Researcher: The starting design is an 88-residue minibinder against an RCK N-terminal domain-containing protein from Campylobacterales.

Target: MLVIGDKLIHFENIFFISSIQDIKNTKANSTLIFNYDEVLLKYVSENSISSAVIVTSIKEAIYANCLNAKYIISNQDLAKEIQKIADNYMFDSKNLAIIKSNDEFEQIAKNEIDGAIYEYLLELSDS

Starting binder: NQREPKRLGGEELLEVLKEEVAQEIKSNFSHLLVKHKLKLEEIIEAAKAGGEEEAEEKLEELEVEMEEDLEEFIESAESLIEALMAAQ

The two are predicted to dock like this:
Amino acid sequence: MLVIGDKLIHFENIFFISSIQDIKNTKANSTLIFNYDEVLLKYVSENSISSAVIVTSIKEAIYANCLNAKYIISNQDLAKEIQKIADNYMFDSKNLAIIKSNDEFEQIAKNEIDGAIYEYLLELSDS
Amino acid sequence: NQREPKRLGGEELLEVLKEEVAQEIKSNFSHLLVKHKLKLEEIIEAAKAGGEEEAEEKLEELEVEMEEDLEEFIESAESLIEALMAAQ
């Protein structure tokens, strides 16, 4: 089980972005987290930049995988649904469920989700 | 990043690791290029708007940043290559 954001578990550099221009203020040695946006996703894909895409639907998860996102991020209920699809179609992207604490590790592991990411690393978009 | 179930012998695992290292180095370099390209475009726009002193100052700052970023990139790439060599 992959874990991103835990104090005891080493993880890669993370930057949250909202636009292409935000990339100039990031470290090259990092993964860019953003809410699903077709322009951003296409841009990072075309430039081979490591990305983690926050999705709110299976459709968005499919696009993120096809466009080589390193991570697909969603709430735990949606992450369960995405995991079935990811396993069936052998997604290269890793599927991450959003957690608030390590108390949630067992639930993520029992649902056989690829991993978990801590909410504090995200600036989630409310609909 | 591959999800494929593999019957992992030492050779197959090594090939997966080699490809992952290559992809990470490529991704880091591409990210660096985009970051600096966006900063350079900002400098060009400042010069076009008649801000030659501002553009020159930003260019000097970018030069320093490019040196620092390149050093960090090289150190990261060396770390990844060393890890790959240790796995052989």

How does it sit?

Modeller: Mainly on its first helix. Binder Val34 and Leu38 cover a largely hydrophobic target patch of Ile20, Ile23, Tyr43 and Ile49. Binder His31 and Lys35 hydrogen-bond to the target loop around Thr26, while binder Glu42 and Arg3 form salt bridges with target Lys24 and Asp114, respectively. All structures and shifts in binding here are computed, and none has been checked by measurement.

Researcher: What comes of Asn1→Ser in the binder's opening loop, with Lys35→Gln and Glu42→Gln in helix 1?

Modeller: A predicted loss. Gln35 keeps the hydrogen bond to the target's Thr26 backbone but packs less, and neutral Gln42 gives up the salt bridge to target Lys24. Either could be responsible; position 1 makes no lasting contact.

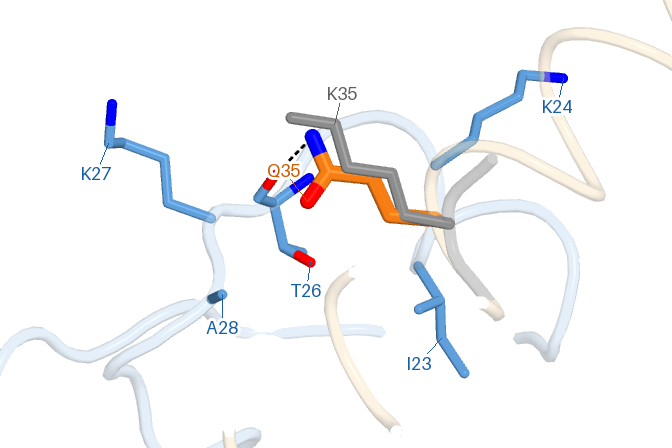
Lys35→Gln near target Lys24 and Thr26, with the old side chain gray, the new one orange and target residues blue. Dashes in these pictures mark polar contacts in a single prediction; the text goes by what most predictions agree on, which may be fewer bonds.

Researcher: And Ser27→Asn, His31→Glu and Lys35→Tyr, all in helix 1?

Modeller: The predicted effect is strongly negative, with no reliable placement of the binder. The original residues hydrogen-bond to target Ser48 and the Thr26 loop, so disturbing several anchors together may be too much.

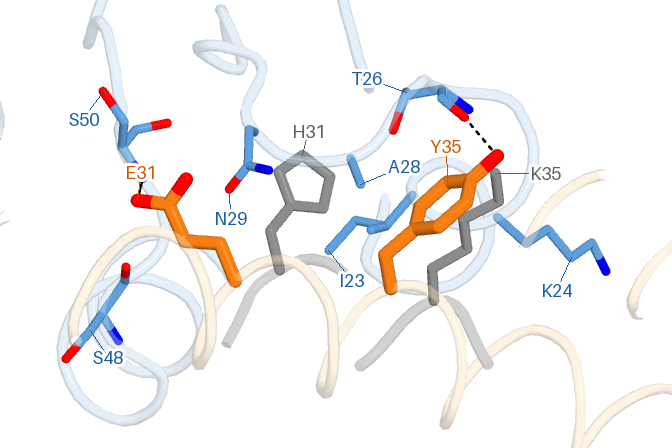
His31→Glu and Lys35→Tyr near target Lys24, Thr26 and Ala28.

Researcher: What about Arg3→Gly and Pro5→Ser in the loop, plus Lys39→His in helix 1?

Modeller: Predicted binding is essentially unchanged, so the starting design stays the current lead. Gly3 loses the salt bridge to target Asp114, while His39 adds a hydrogen bond to the target's Lys24 backbone. These may cancel, or both may matter little.

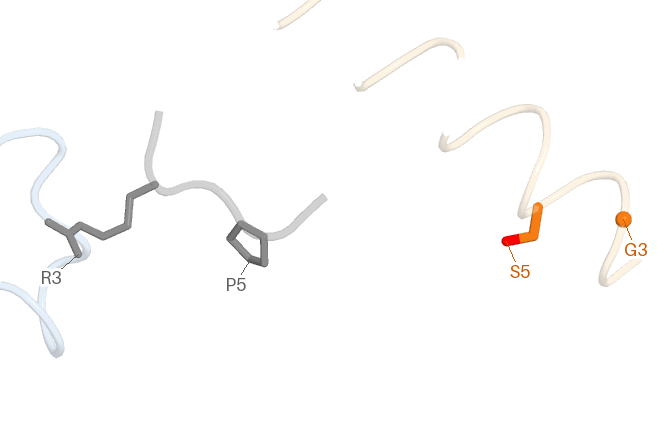
Arg3→Gly and Pro5→Ser, with the old binder overlaid on the new pose and no target residue near enough to draw.

Researcher: How do Ser27→Asn, Glu42→Asp and Glu45→Ala in helix 1 fare, with Phe73→Val in helix 2?

Modeller: They give a predicted gain, and all four carry forward into the current lead. Asp42 keeps the salt bridge to target Lys24, Val73 grazes target Ala28, and binder Ser30 now rests against target Ser48. Yet Asn27 loses the hydrogen bond to Ser48 and Ala45 touches nothing, so the contacts don't clearly explain the gain.

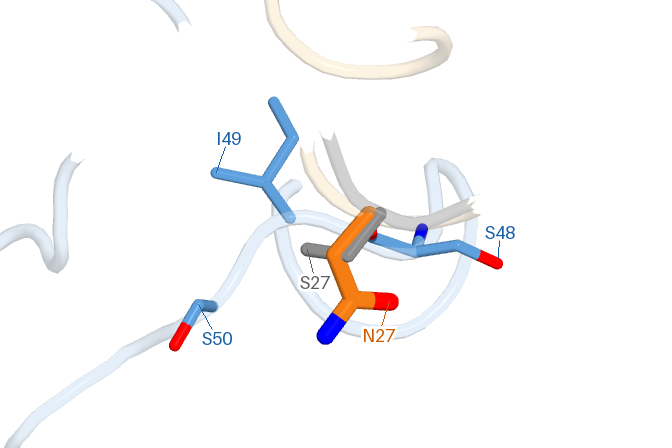
Ser27→Asn beside target Ser48, Ile49 and Ser50.

Researcher: Suppose helix 1 then takes Asn27→Ser, His31→Asn, Leu33→Val and Lys37→Phe.

Modeller: That round brings a large predicted loss. Asn31 still bonds to the target's Ala28 backbone but no longer reaches target Thr26, Lys27 or Leu32. New hydrogen bonds around target Asn47, Ser48 and Ser50 apparently cannot compensate. Positions 33 and 37 stay off the interface.

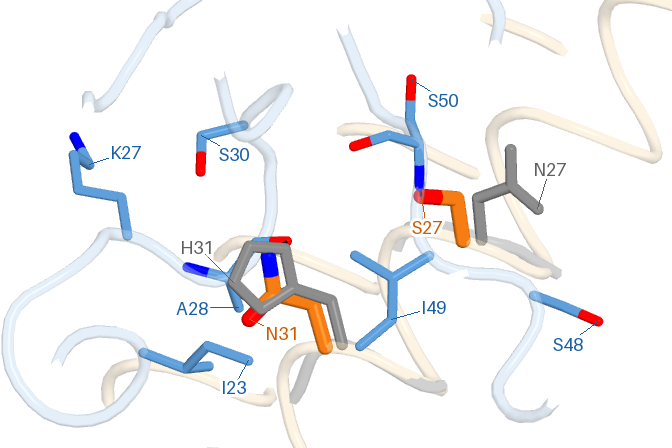
His31→Asn and Asn27→Ser near target Ala28, Ile49 and Ser50.

Researcher: In helix 2, what do Glu72→Ala, Ser76→Asn and Ala77→Ser do?

Modeller: The predicted effect is neutral, and they aren't kept. Ala72 drops a salt bridge to target Lys27, while Asn76 sits more closely against target Asn29. That bridge looks dispensable, perhaps because exposed charges are already well satisfied by water.

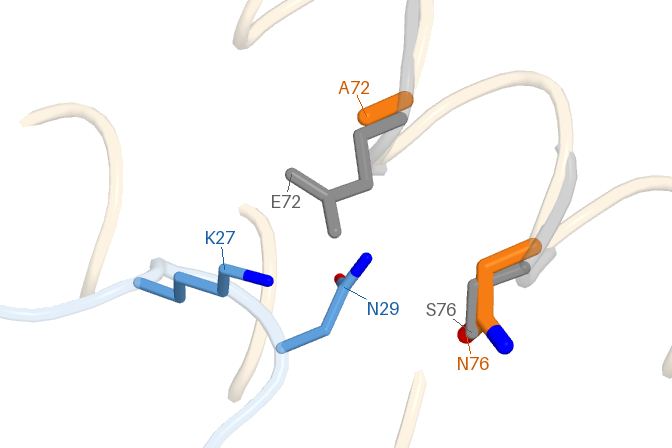
Glu72→Ala and Ser76→Asn beside target Lys27 and Asn29.

Researcher: What of Leu32→Ala, Leu38→Phe, Asp42→Ser and Glu72→Gln?

Modeller: The predicted loss is large. Ala32 only brushes target Ala28, where leucine fitted against it, and Ser42 and Gln72 lose their salt bridges to target Lys24 and Lys27. Phe38 extends to target Tyr43, but the added reach doesn't rescue the combination.

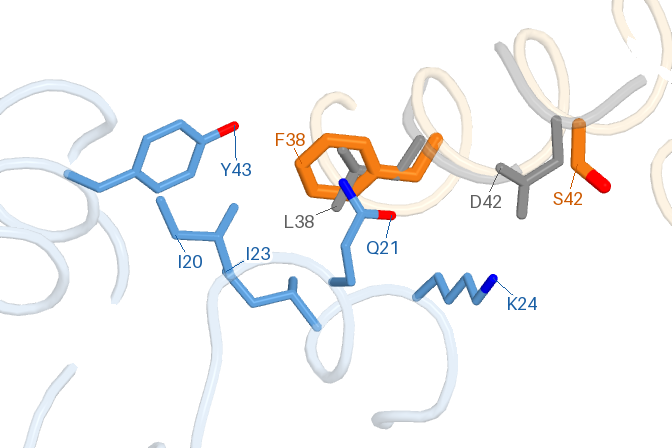
Leu38→Phe and Asp42→Ser near target Ile20, Ile23, Lys24 and Tyr43.

Researcher: And Lys6→Leu in the loop, with Asn28→Ala, Leu32→Gly and Lys35→Tyr?

Modeller: Here the predicted effect is sharply negative, and the binder's position becomes uncertain. In the current lead, Asn28, Leu32 and Lys35 line the target stretch from Lys24 to Asn29. Glycine removes a packing side chain and tends to weaken helices, though tyrosine at 35 is also suspect.

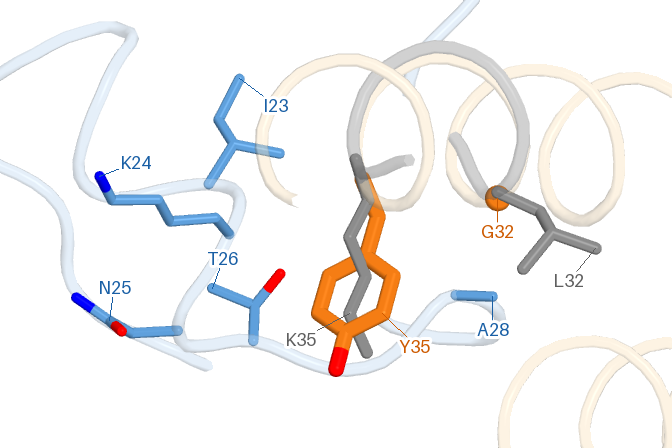
Lys35→Tyr and Leu32→Gly near target Lys24, Thr26 and Ala28.

Researcher: How about Asn27→Lys, Ser30→Ile, Leu38→Phe and Glu72→Asp?

Modeller: They amount to a large predicted loss. Binder Lys27 lies against target Ser48, Ile30 shifts from Ser48 to target Asn47, and Asp72 loses its salt bridge. Phe38 again touches more of the target, including Tyr43. The ring may be too bulky for this patch, but it never changes alone.

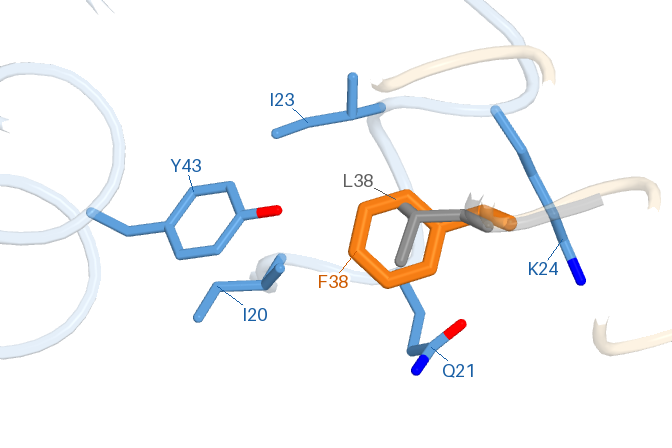
Leu38→Phe among target Ile20, Gln21, Ile23, Lys24 and Tyr43.

Researcher: What happens with Asn28→Val, Val34→Trp, Lys35→His and Asp42→Trp?

Modeller: A heavy predicted loss, with no trustworthy binding arrangement. Val34 normally nestles among target Ile23, Tyr43, Asn47 and Ile49, where tryptophan probably lacks room. Tryptophan at 42 also cannot supply a negative charge for target Lys24.

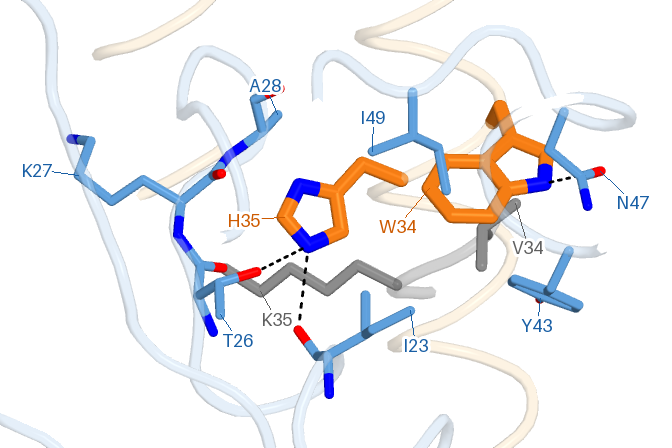
Lys35→His and Val34→Trp near target Ile23, Thr26, Tyr43 and Ile49.

Researcher: And His31→Phe, Lys35→His and Lys39→Tyr?

Modeller: The predicted effect is strongly negative, and the complex can't be placed with confidence. Phenylalanine cannot make His31's hydrogen bonds, and rigid rings replace the flexible lysines lying along target Lys24. Poor fit is plausible, but the culprit is unclear.

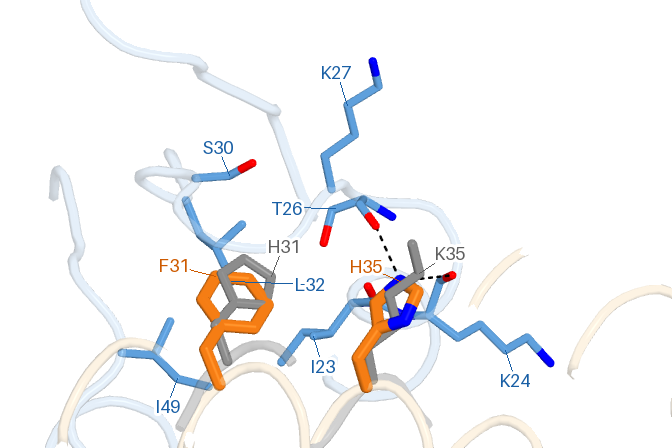
His31→Phe and Lys35→His near target Lys24, Thr26, Leu32 and Ile49.

Researcher: What follows from Lys26→Met, Lys35→Asp and Val73→Glu?

Modeller: A large predicted loss. Short Asp35 bonds to the target's Asn25 backbone, abandoning target Lys24 and Thr26, and binder Leu38 loses target Ile23. This suggests lysine helps seat the helix. At the margins, Met26 loses a faint touch on target Ser48 and Glu73 leans on target Ala28.

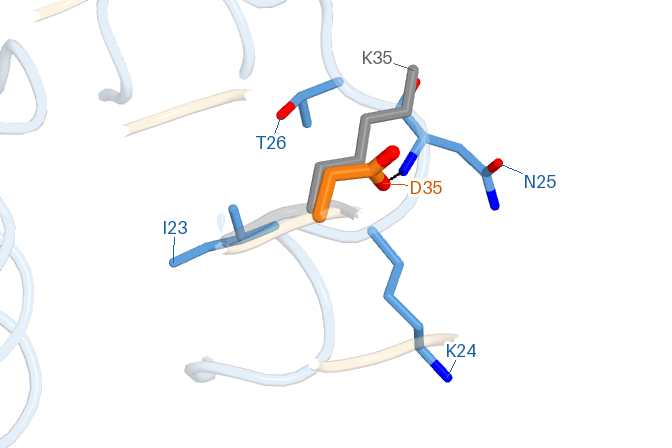
Lys35→Asp beside target Lys24, Asn25 and Thr26.

Researcher: Take Ser30→Ala, Val34→Arg, Lys39→Ala and Glu72→Leu.

Modeller: The predicted effect is negative. Both alanines retain their contacts, and Leu72 trades its salt bridge for packing against target Lys27 and Asn29. Arg34 hydrogen-bonds to target Asn47 but leaves target Ile23 and Tyr43, probably a poor exchange for valine's hydrophobic fit.

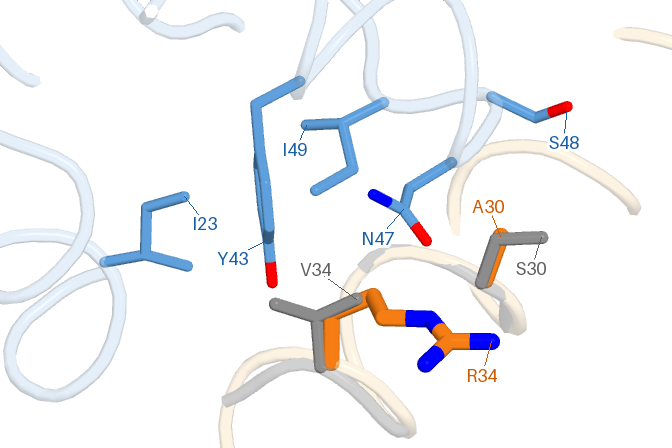
Val34→Arg and Ser30→Ala near target Tyr43, Asn47, Ser48 and Ile49.

Researcher: What about Asn27→Tyr, Ser30→Asn, Glu72→Asp and Ser76→Thr?

Modeller: Predicted binding holds level, so the current lead stands. Tyr27 spreads over target Ser48, Ile49 and Ser50, Asn30 stays against Ser48, and Asp72 keeps the salt bridge to target Lys27 this time. Thr76 still just skims target Asn29. This edge seems to accept bulk without rewarding it.

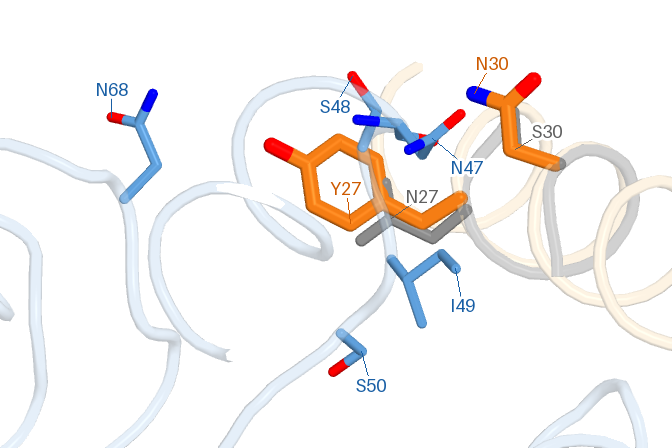
Asn27→Tyr and Ser30→Asn beside target Ser48, Ile49 and Ser50.

Researcher: And Asn28→Ser, Ser30→Asp and Val73→Arg?

Modeller: Together they produce a large predicted loss. Ser28 loses asparagine's contact with target Asn29, which Arg73 now meets, and Asp30 stays against target Ser48. Placing charges at the interface without partners may be costly, but the contacts hardly account for so large a drop.

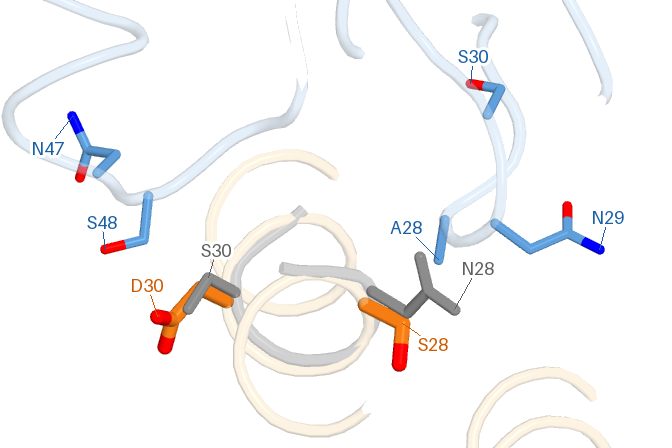
Ser30→Asp and Asn28→Ser near target Ala28, Asn29 and Ser48.

Researcher: What do Asn1→Ser, His31→Leu and, in helix 2, Glu56→Ala give?

Modeller: The predicted effect is positive, and all three enter the current lead. Leu31 gives up histidine's hydrogen bonds and settles against target Ser30, Leu32 and Ile49. Binder Asn28 gains a hydrogen bond to target Asn29, and binder Asn27 and Arg3 pack against target Ser50 and Asp87, respectively. Ser1 only grazes target Met90 and Ala56 makes no contact, so leucine's nonpolar fit is the likeliest cause, though it isn't isolated.

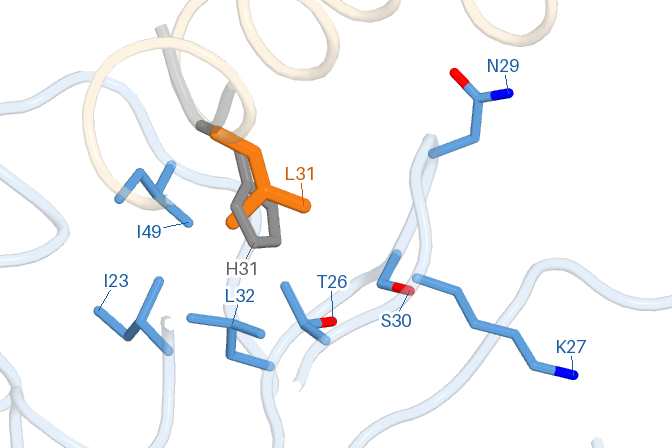
His31→Leu beside target Ser30, Leu32 and Ile49.

Researcher: What about Leu31→His, with Glu60→Ala and Glu72→Ala in helix 2?

Modeller: A predicted loss. His31 regains its hydrogen bonds to the target's Thr26 loop, yet binder Asn28 loses its bond to target Asn29. Ala72 also gives up glutamate's contact with target Ala28 and a backbone bond to Asn29, while position 60 stays clear. That fits a preference for leucine at 31 without proving it.

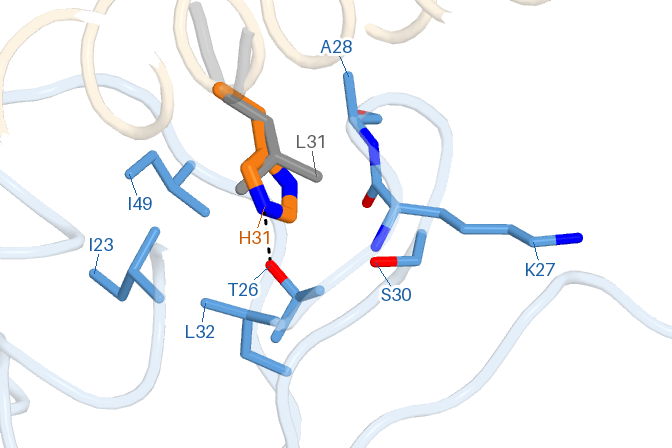
Leu31→His near target Thr26, Lys27, Ala28 and Leu32.

Researcher: And Asn27→Ile, Leu32→Asp, Val34→Ile and Glu72→Phe?

Modeller: The predicted loss is large, and no dependable pose emerges. Asp32 puts a charge where leucine covers nonpolar target Ala28, and even isoleucine might crowd valine's site at 34. The changes at 27 and 72 may also disturb contacts with target Ser50 and Asn29.

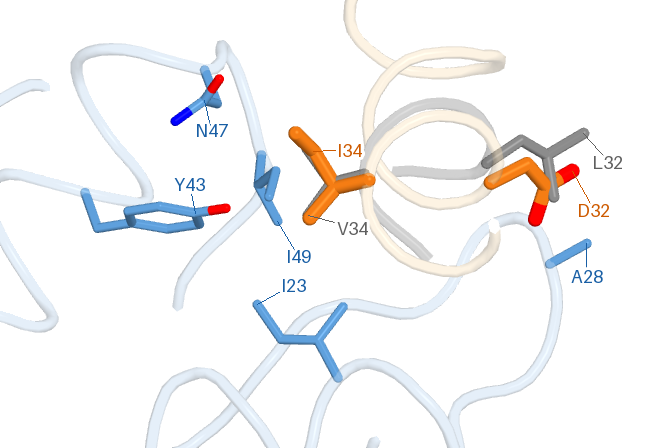
Val34→Ile and Leu32→Asp near target Ile23, Ala28, Tyr43 and Ile49.

Researcher: Which design comes out best overall?

Modeller: The one carrying Asn1→Ser, Ser27→Asn, His31→Leu, Glu42→Asp, Glu45→Ala, Glu56→Ala and Phe73→Val. It shows a large predicted gain over the start, with a confidently modelled interface.

Final binder: SQREPKRLGGEELLEVLKEEVAQEIKNNFSLLLVKHKLKLEDIIAAAKAGGEEEAAEKLEELEVEMEEDLEEVIESAESLIEALMAAQ

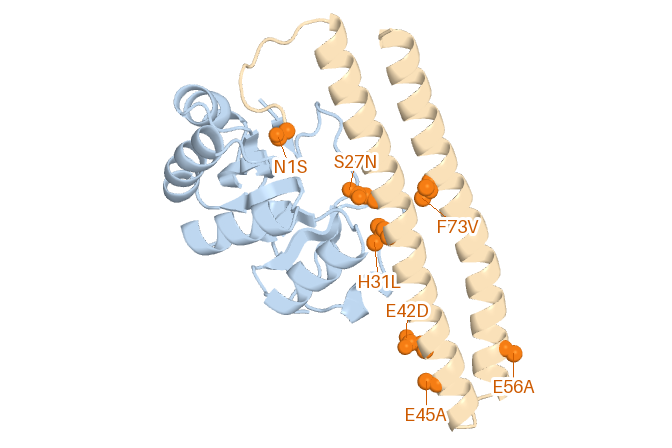
The whole final complex, with the target pale blue, the binder pale orange and side chains that differ from the start as orange spheres.

Researcher: So what does this target want from a binder?

Modeller: The predictions favor a helix with a compact, aliphatic face. That means binder Leu31 against target Leu32 and Ile49, binder Leu32 over target Ala28, Val34 among target Ile23, Tyr43 and Ile49, and Leu38 against target Ile20 and Ile23. Around this core, they favor lysine at 35 for the target's Thr26 backbone, an acid at 42 for target Lys24, and asparagine at 28 for target Asn29.

The margins look more forgiving. Binder positions 27, 30, 39 and 72 each accept some substitution. Binder Arg3 ends up pairing with target Asp87 and Asp114, although an earlier design does without it at no net predicted cost.

Since the changes come in groups, the cautions are inferences. The predictions disfavor large aromatic side chains at 31, 34 or 38, replacing Lys35, shrinking or charging binder Leu32, and removing the acid at 42. Extra hydrogen bonds or wider contact are no assurance of a predicted gain; a close fit along the first helix appears to matter more.